# Fitting a Minibinder to an ImmA/IrrE Metallo-endopeptidase

The starting design is an 83-residue minibinder that sets two strands and their nearby loops against an ImmA/IrrE family metallo-endopeptidase from Lactobacillaceae. All structures and outcomes here are computed estimates, and none has been measured.

Target: MENDLVQWLMNWAFDRGISVTFNPYLPPSLPHCASAVKRKVLMNWKYGNPDEIPFALAHEIGHIVDDDPGTRYYKSATLHDKAEYRANLFGIHLLKQYCAAHDISIDSAIKFCEVFGIPEKLDYIVSLELSKG

Starting design: ERLRLVEVDVPRDDDPGRLVRFIVFFDEDDDDDDPIFVWSQLGPNAPPRPVRGPARGRPAYRAAIARARARFRAFLARRRAAR

Structure prediction before any mutation:
């Protein structure tokens, strides 16, 4: 299941011109990162809890599709904080698409977070997104 | 895809008596010397954080990128000079 999920996410990204690389040589302290300009995602296998990789990847993809440098709709002094929130929402939405594509029905926000490696601090937001359908 | 890691320390914007470290990755196969990924680290025990959006306009970031570019250009020039 995990290999199918990560592969599905990588295929989703590649279909939209996004390059995803898992680099085994990065220091363990470096978080995953994205470049919206280059449309590239760099995943660090050694960073954090490996169970979080599916959501972390979906989150980084969110930074690229939401964060076009020349056409951003939101111009805010706290833009960085809002960008993280939007990337989280995108990641949840993309994982819901995965569930729909695979006939996976998960009604529990806690279970959804466990399955996809979403940090527990986001469980309320997940519950809201799941209630929308 | 080839990546080149360059680490530079520069004075902090909010405390010039202290340093911040920038960790900068360059794509060795890219014709331009723009960094692909950048992290900042406020100290050796602080977690590195990706640098995004408006932070890229700040003086410390710009100073760090200028130094990292110079080092990367020197690296590329040495590679081309090998005959």

On the binder's third strand, F37 lies against target C33, A34, S35, K40 and L42, while W39 covers target L30, P31, C33 and L42 and hydrogen-bonds to the P31 backbone. Binder I23, F25, P48 and P50 surround the target's stretch from L26 to C33. Binder D30 and D32 pair with target K38, and binder D27 with target K40. Binder R52 reaches target E60, H63 and E84.

Each candidate edits the binder and is compared with the incumbent, the best design so far.

## 1. E1→L and F37→L

These edits are expected to hurt greatly. The model cannot place the candidate with confidence, so its contacts are unknown. Binder E1 has no steady partner to lose, which casts suspicion on position 37: leucine is hydrophobic but lacks the broad, flat face of phenylalanine.

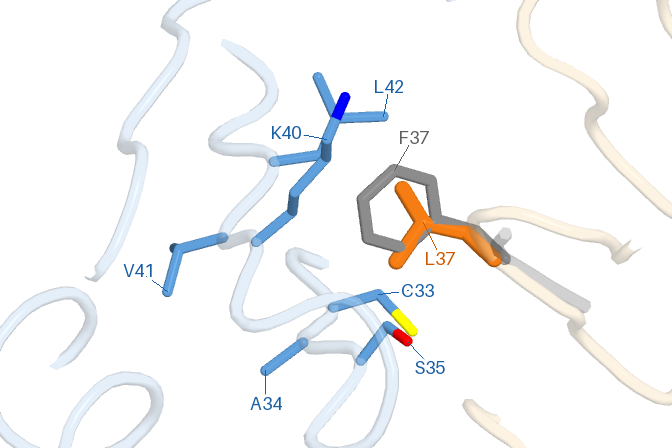
F37→L beside target C33, A34, S35, K40 and L42, with the old side chain gray, the new one orange and target residues blue. Throughout, dashed lines are the polar contacts of just the one model drawn; some don't hold up in repeat predictions, and the text doesn't count them.

## 2. F37→T, W39→V and P54→V

The candidate is far inferior by the score and has no reliable pose. Binder P54 makes no lasting contact, but the other edits trade two central rings for short, branched side chains. These suit a strand yet probably leave much of the target's nonpolar patch uncovered.

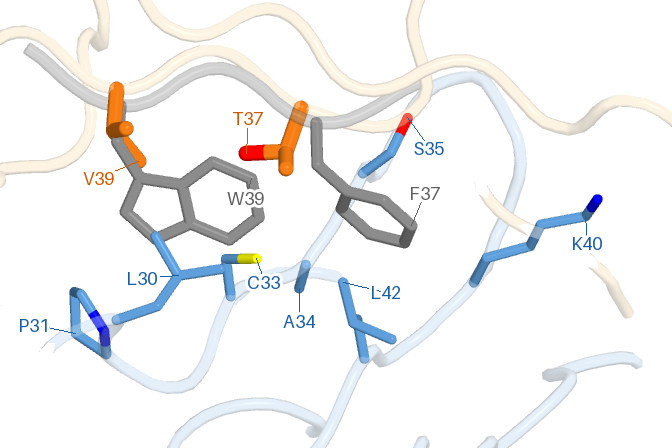
F37→T and W39→V near target L30, P31, C33, K40 and L42.

## 3. E1→Y, W39→Y and R52→H

Together these are expected to hurt. Binder Y1 gains a hydrogen bond to target T21 and rests on K40. Binder Y39 retains tryptophan's contacts except target L42, which binder L3 picks up, while binder I23 leaves target L30. Binder H52 touches target H80 but gives up both salt bridges and the H63 contact, plausibly the largest cost.

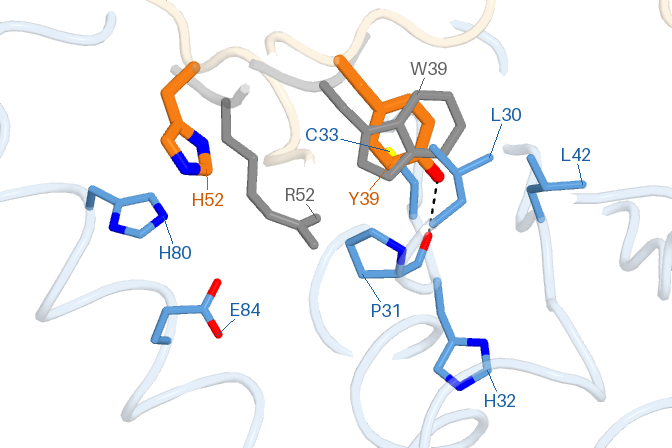
W39→Y and R52→H with target L30, P31, C33, H80 and E84.

## 4. F37→L, R52→G and P54→A

By the score, this combination is greatly inferior. No dependable pose emerges, as before with leucine at binder position 37. Glycine also removes the charged side chain that reaches target E60 and E84, so either loss could be responsible.

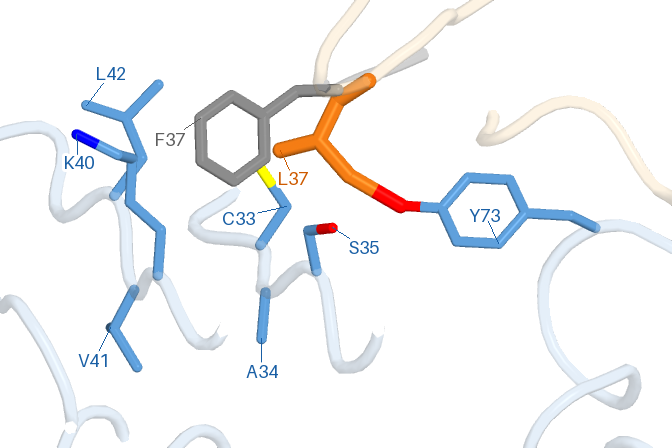
F37→L among target C33, A34, S35, K40 and L42.

## 5. L5→M and P48→Y

The pair is expected to help and becomes the incumbent. Position 5, on the binder's first strand, has no steady contact before or after. Binder Y48 meets target S29 and L30 just as proline does. Its larger ring may cover that loop more fully, although neither edit is tested alone.

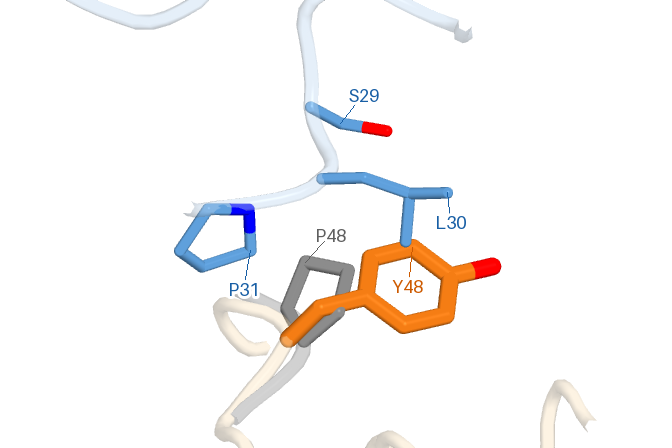
P48→Y beside target S29, L30 and P31.

## 6. F25→Y, P50→D and R52→K

A large setback is expected, and the candidate's placement is uncertain. Aspartate brings a charge to where binder P50 touches nonpolar target P31 and C33. Tyrosine adds a hydroxyl near target L26 and L42, and lysine lacks arginine's forked tip. Any of these could contribute.

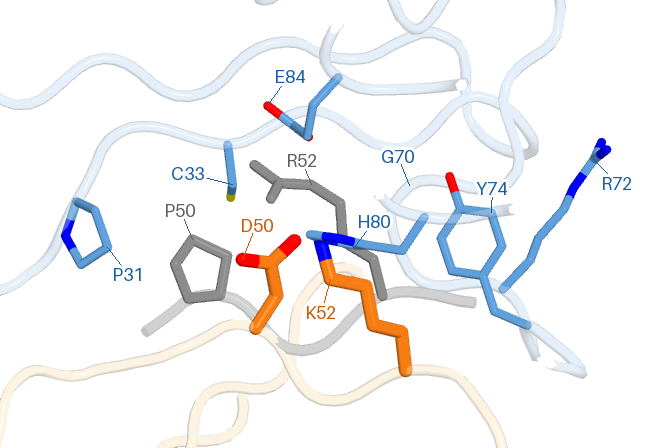
P50→D and R52→K with target P31, C33, H80 and E84.

## 7. F25→L, I36→M and W39→L

This candidate is inferior by the score. Binder L39 holds only target P31 and loses the backbone hydrogen bond, which leucine's side chain cannot donate. Binder L25 merely grazes target L42, and both salt bridges to target K38 disappear. New contacts from binder M36 to target K40 and binder M5 to target P27 apparently fail to compensate.

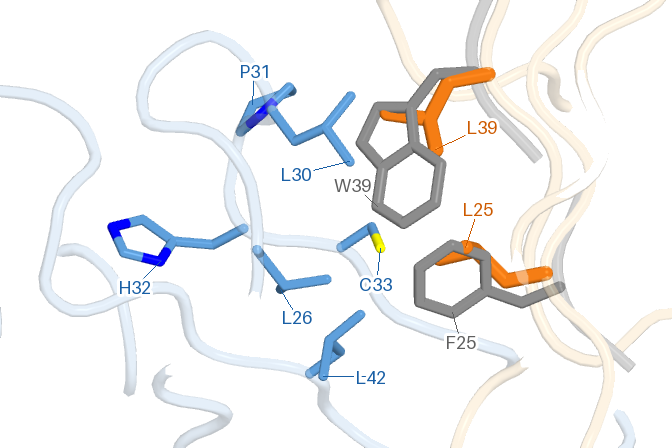
F25→L and W39→L near target L26, L30, P31, C33 and L42.

## 8. I23→W, F37→M and P50→W

The three edits are expected to hurt badly, and the model settles on no trustworthy arrangement. Flexible methionine may be a poor substitute for the ring at binder position 37. The two tryptophans could also crowd target L30, P31 and C33, where smaller side chains sit in the incumbent.

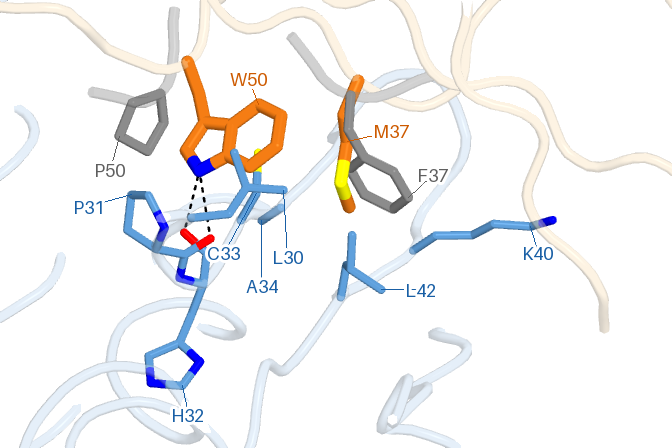
F37→M and P50→W with target P31, C33, A34, K40 and L42.

## 9. W39→I and Y48→E

The score marks this pair as far inferior, with no convincing pose. Both edits remove a binder ring from target L30. Isoleucine offers no side-chain donor for the target's P31 backbone, and glutamate's charge seems ill suited to a leucine neighbor.

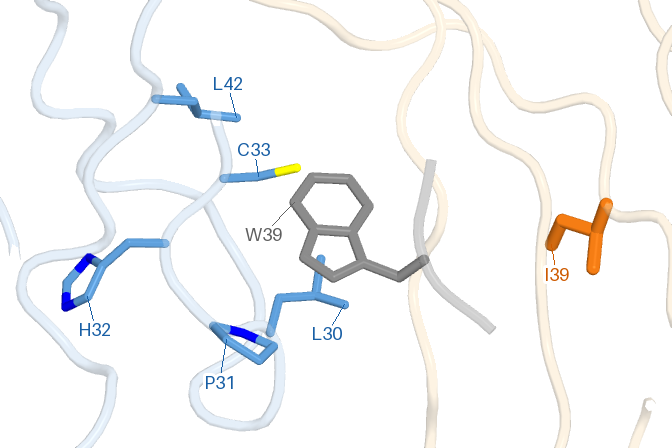
W39→I, laid onto the incumbent's pose, beside target L30, P31, C33 and L42.

## 10. E1→R, F37→H and Y48→L

These are expected to hurt severely, and the binding geometry is unresolved. In the incumbent, binder E1 pairs with target K40, which arginine would tend to repel. Histidine keeps a ring at binder position 37, but a smaller, more polar one, while leucine reduces the surface offered at 48.

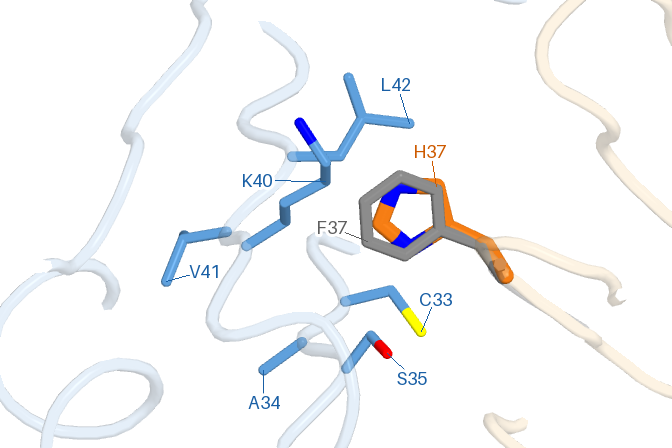
F37→H, laid onto the incumbent's pose, among target C33, A34, S35, K40 and L42.

## 11. I23→V and W39→V

The result is inferior by the score. Binder V23 only brushes target L30, and binder V39 keeps P31 alone, without the hydrogen bond. Binder P50 also loses target C33, and binder D30 loses target K38. Shrinking two side chains at once probably leaves the target's loop poorly covered.

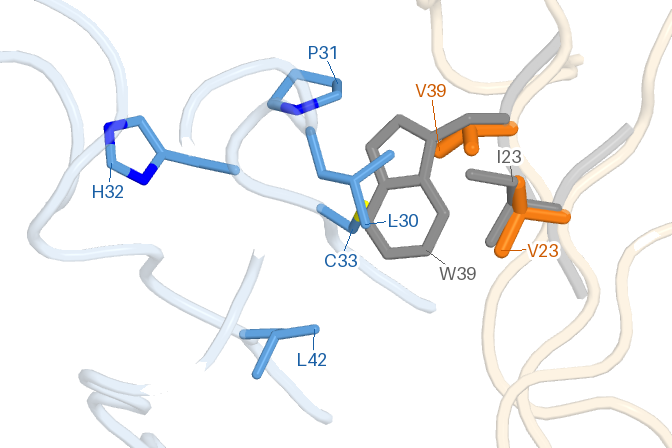
I23→V and W39→V near target L30, P31, C33 and L42.

## 12. L3→V, I36→R and Y48→V

This set is expected to hurt considerably. Binder R36 still rests on target K38 but brings its positive charge close to K40, and the salt bridges from binder E1 and D30 to these lysines vanish, suggesting an electrostatic penalty. Binder V3 leaves target L42 and scarcely reaches N23, while binder V48 exchanges target S29 and L30 for P31.

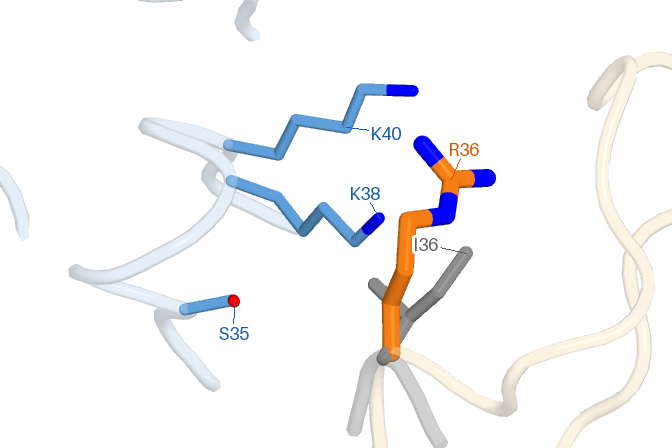
I36→R beside target S35, K38 and K40.

## 13. W39→F, Y48→P and R52→T

The candidate is much inferior by the score and cannot be positioned reliably. Proline at binder position 48 permits a pose in the starting design, so the other edits are likelier causes. Phenylalanine has no hydrogen-bond donor on its ring, and short, neutral threonine cannot replace arginine's salt bridges.

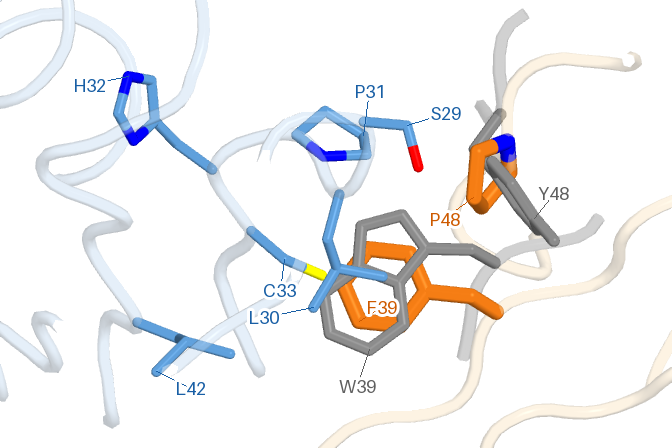
W39→F and Y48→P with target S29, L30, P31 and C33.

## 14. F25→L, W39→Y and G43→A

This combination is superior by the score and replaces the incumbent. Binder Y39 gives up target L42 but preserves L30, P31, C33 and the backbone hydrogen bond. Binder L25 only skims target L26 and L42, and binder A43, like the glycine, has no steady partner. Binder M5 gains target P27, while binder D30 loses target K38.

The contacts do not readily explain the gain. Both F25→L and W39→Y appear in earlier rejected candidates, so an edit's companions matter.

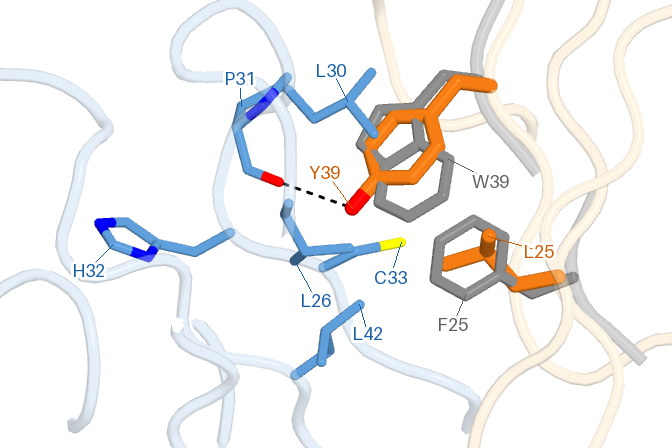
F25→L and W39→Y near target L26, L30, P31, C33 and L42.

## 15. E1→M, I23→V and R79→V

These edits are expected to help, and all three carry forward. Binder M1 trades a salt bridge with target K40 for packing against T21 and K40, perhaps exploiting the nonpolar parts of those side chains. Binder V23 maintains contact with target L30, here with a ring still present at binder position 39. Position 79, in the binder's helix, has no steady target contact either way.

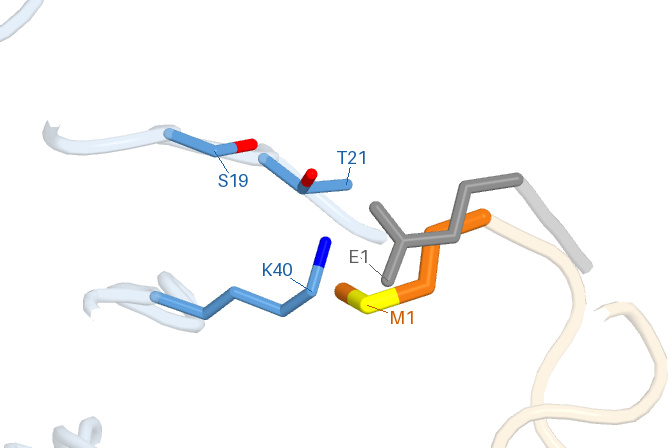
E1→M beside target S19, T21 and K40.

## 16. M1→W, V23→L and Y39→A

The trio is expected to hurt greatly. Binder W1 spreads over target S19, T21, K40 and L42 and hydrogen-bonds to T21, but binder A39 retains only a faint touch on target L30. The pose shifts: binder L23 moves from target L30 to P27, and binder F37 loses target A34 and S35. Gains at the edge, including a salt bridge from binder D27 to target K40, seem unable to offset a hollowed center.

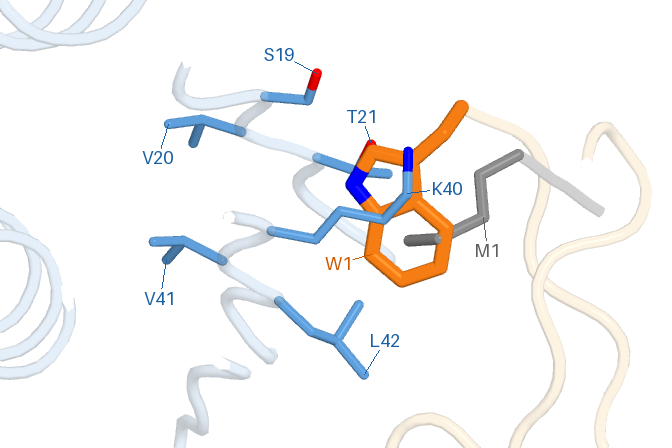
M1→W with target S19, T21, K40 and L42.

## 17. L25→M, D30→N and R52→K

By the score, the candidate is inferior. Binder K52 keeps the salt bridge to target E84 but loses arginine's contact with H63 and its hydrogen bond to the A34 backbone. Neutral binder N30 drops the incumbent's salt bridge to target K38, although binder D34 forms one, and binder M25 settles against target L42. The reduced network at position 52 is a plausible cause.

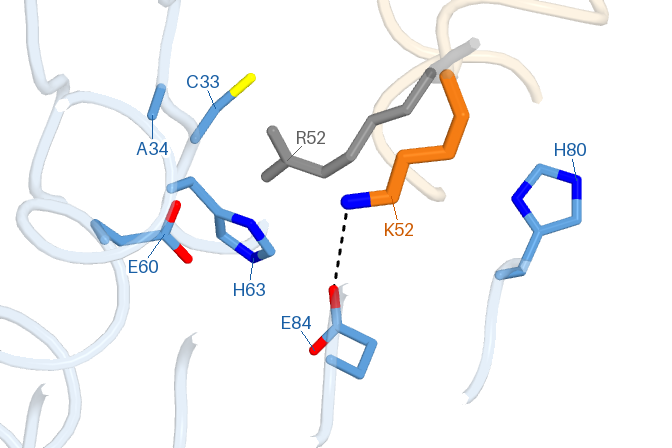
R52→K near target A34, E60, H63 and E84.

## The final design and what the target favors

Candidate 15 is the best overall, far superior to the start by the score and with a confidently predicted interface. It carries E1→M, L5→M, I23→V, F25→L, W39→Y, G43→A, P48→Y and R79→V.

Final design: MRLRMVEVDVPRDDDPGRLVRFVVLFDEDDDDDDPIFVYSQLAPNAPYRPVRGPARGRPAYRAAIARARARFRAFLARVRAAR

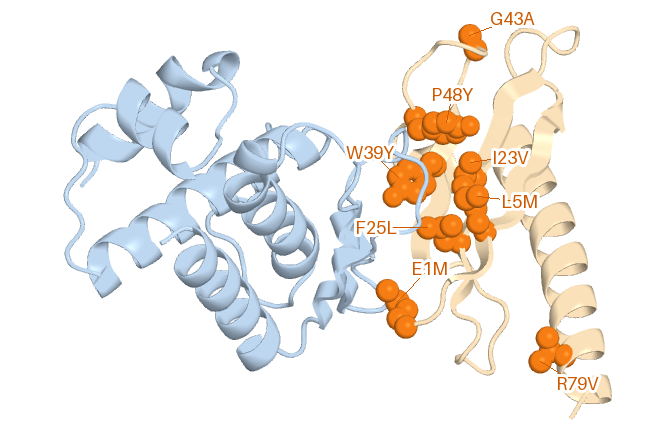
The final complex, with the target pale blue, the binder pale orange and side chains that differ from the start as orange spheres.

Because the edits come in groups, these preferences are inferences. The predictions favor an aromatic core on the binder's third strand. Phenylalanine at 37 spans target C33, A34, S35, K40 and L42, and every candidate replacing it lacks a confident pose. Position 39 appears to need a ring with a hydrogen-bond donor, tyrosine or tryptophan, to cover target L30, P31 and C33 and reach the P31 backbone.

Around that core, the predictions favor binder Y48, P50 and a compact hydrophobic residue at 23 against the target's loop. Binder M1, L3 and M5 extend the packing to target T21, L42 and P27. Arginine at binder position 52 links target A34, H63 and E84, and binder D30 and D32 complement target K38.

They disfavor aliphatic side chains at 37 or 39, replacement of binder R52, acidic residues against the target's nonpolar loop, and positive charge near target K38 and K40.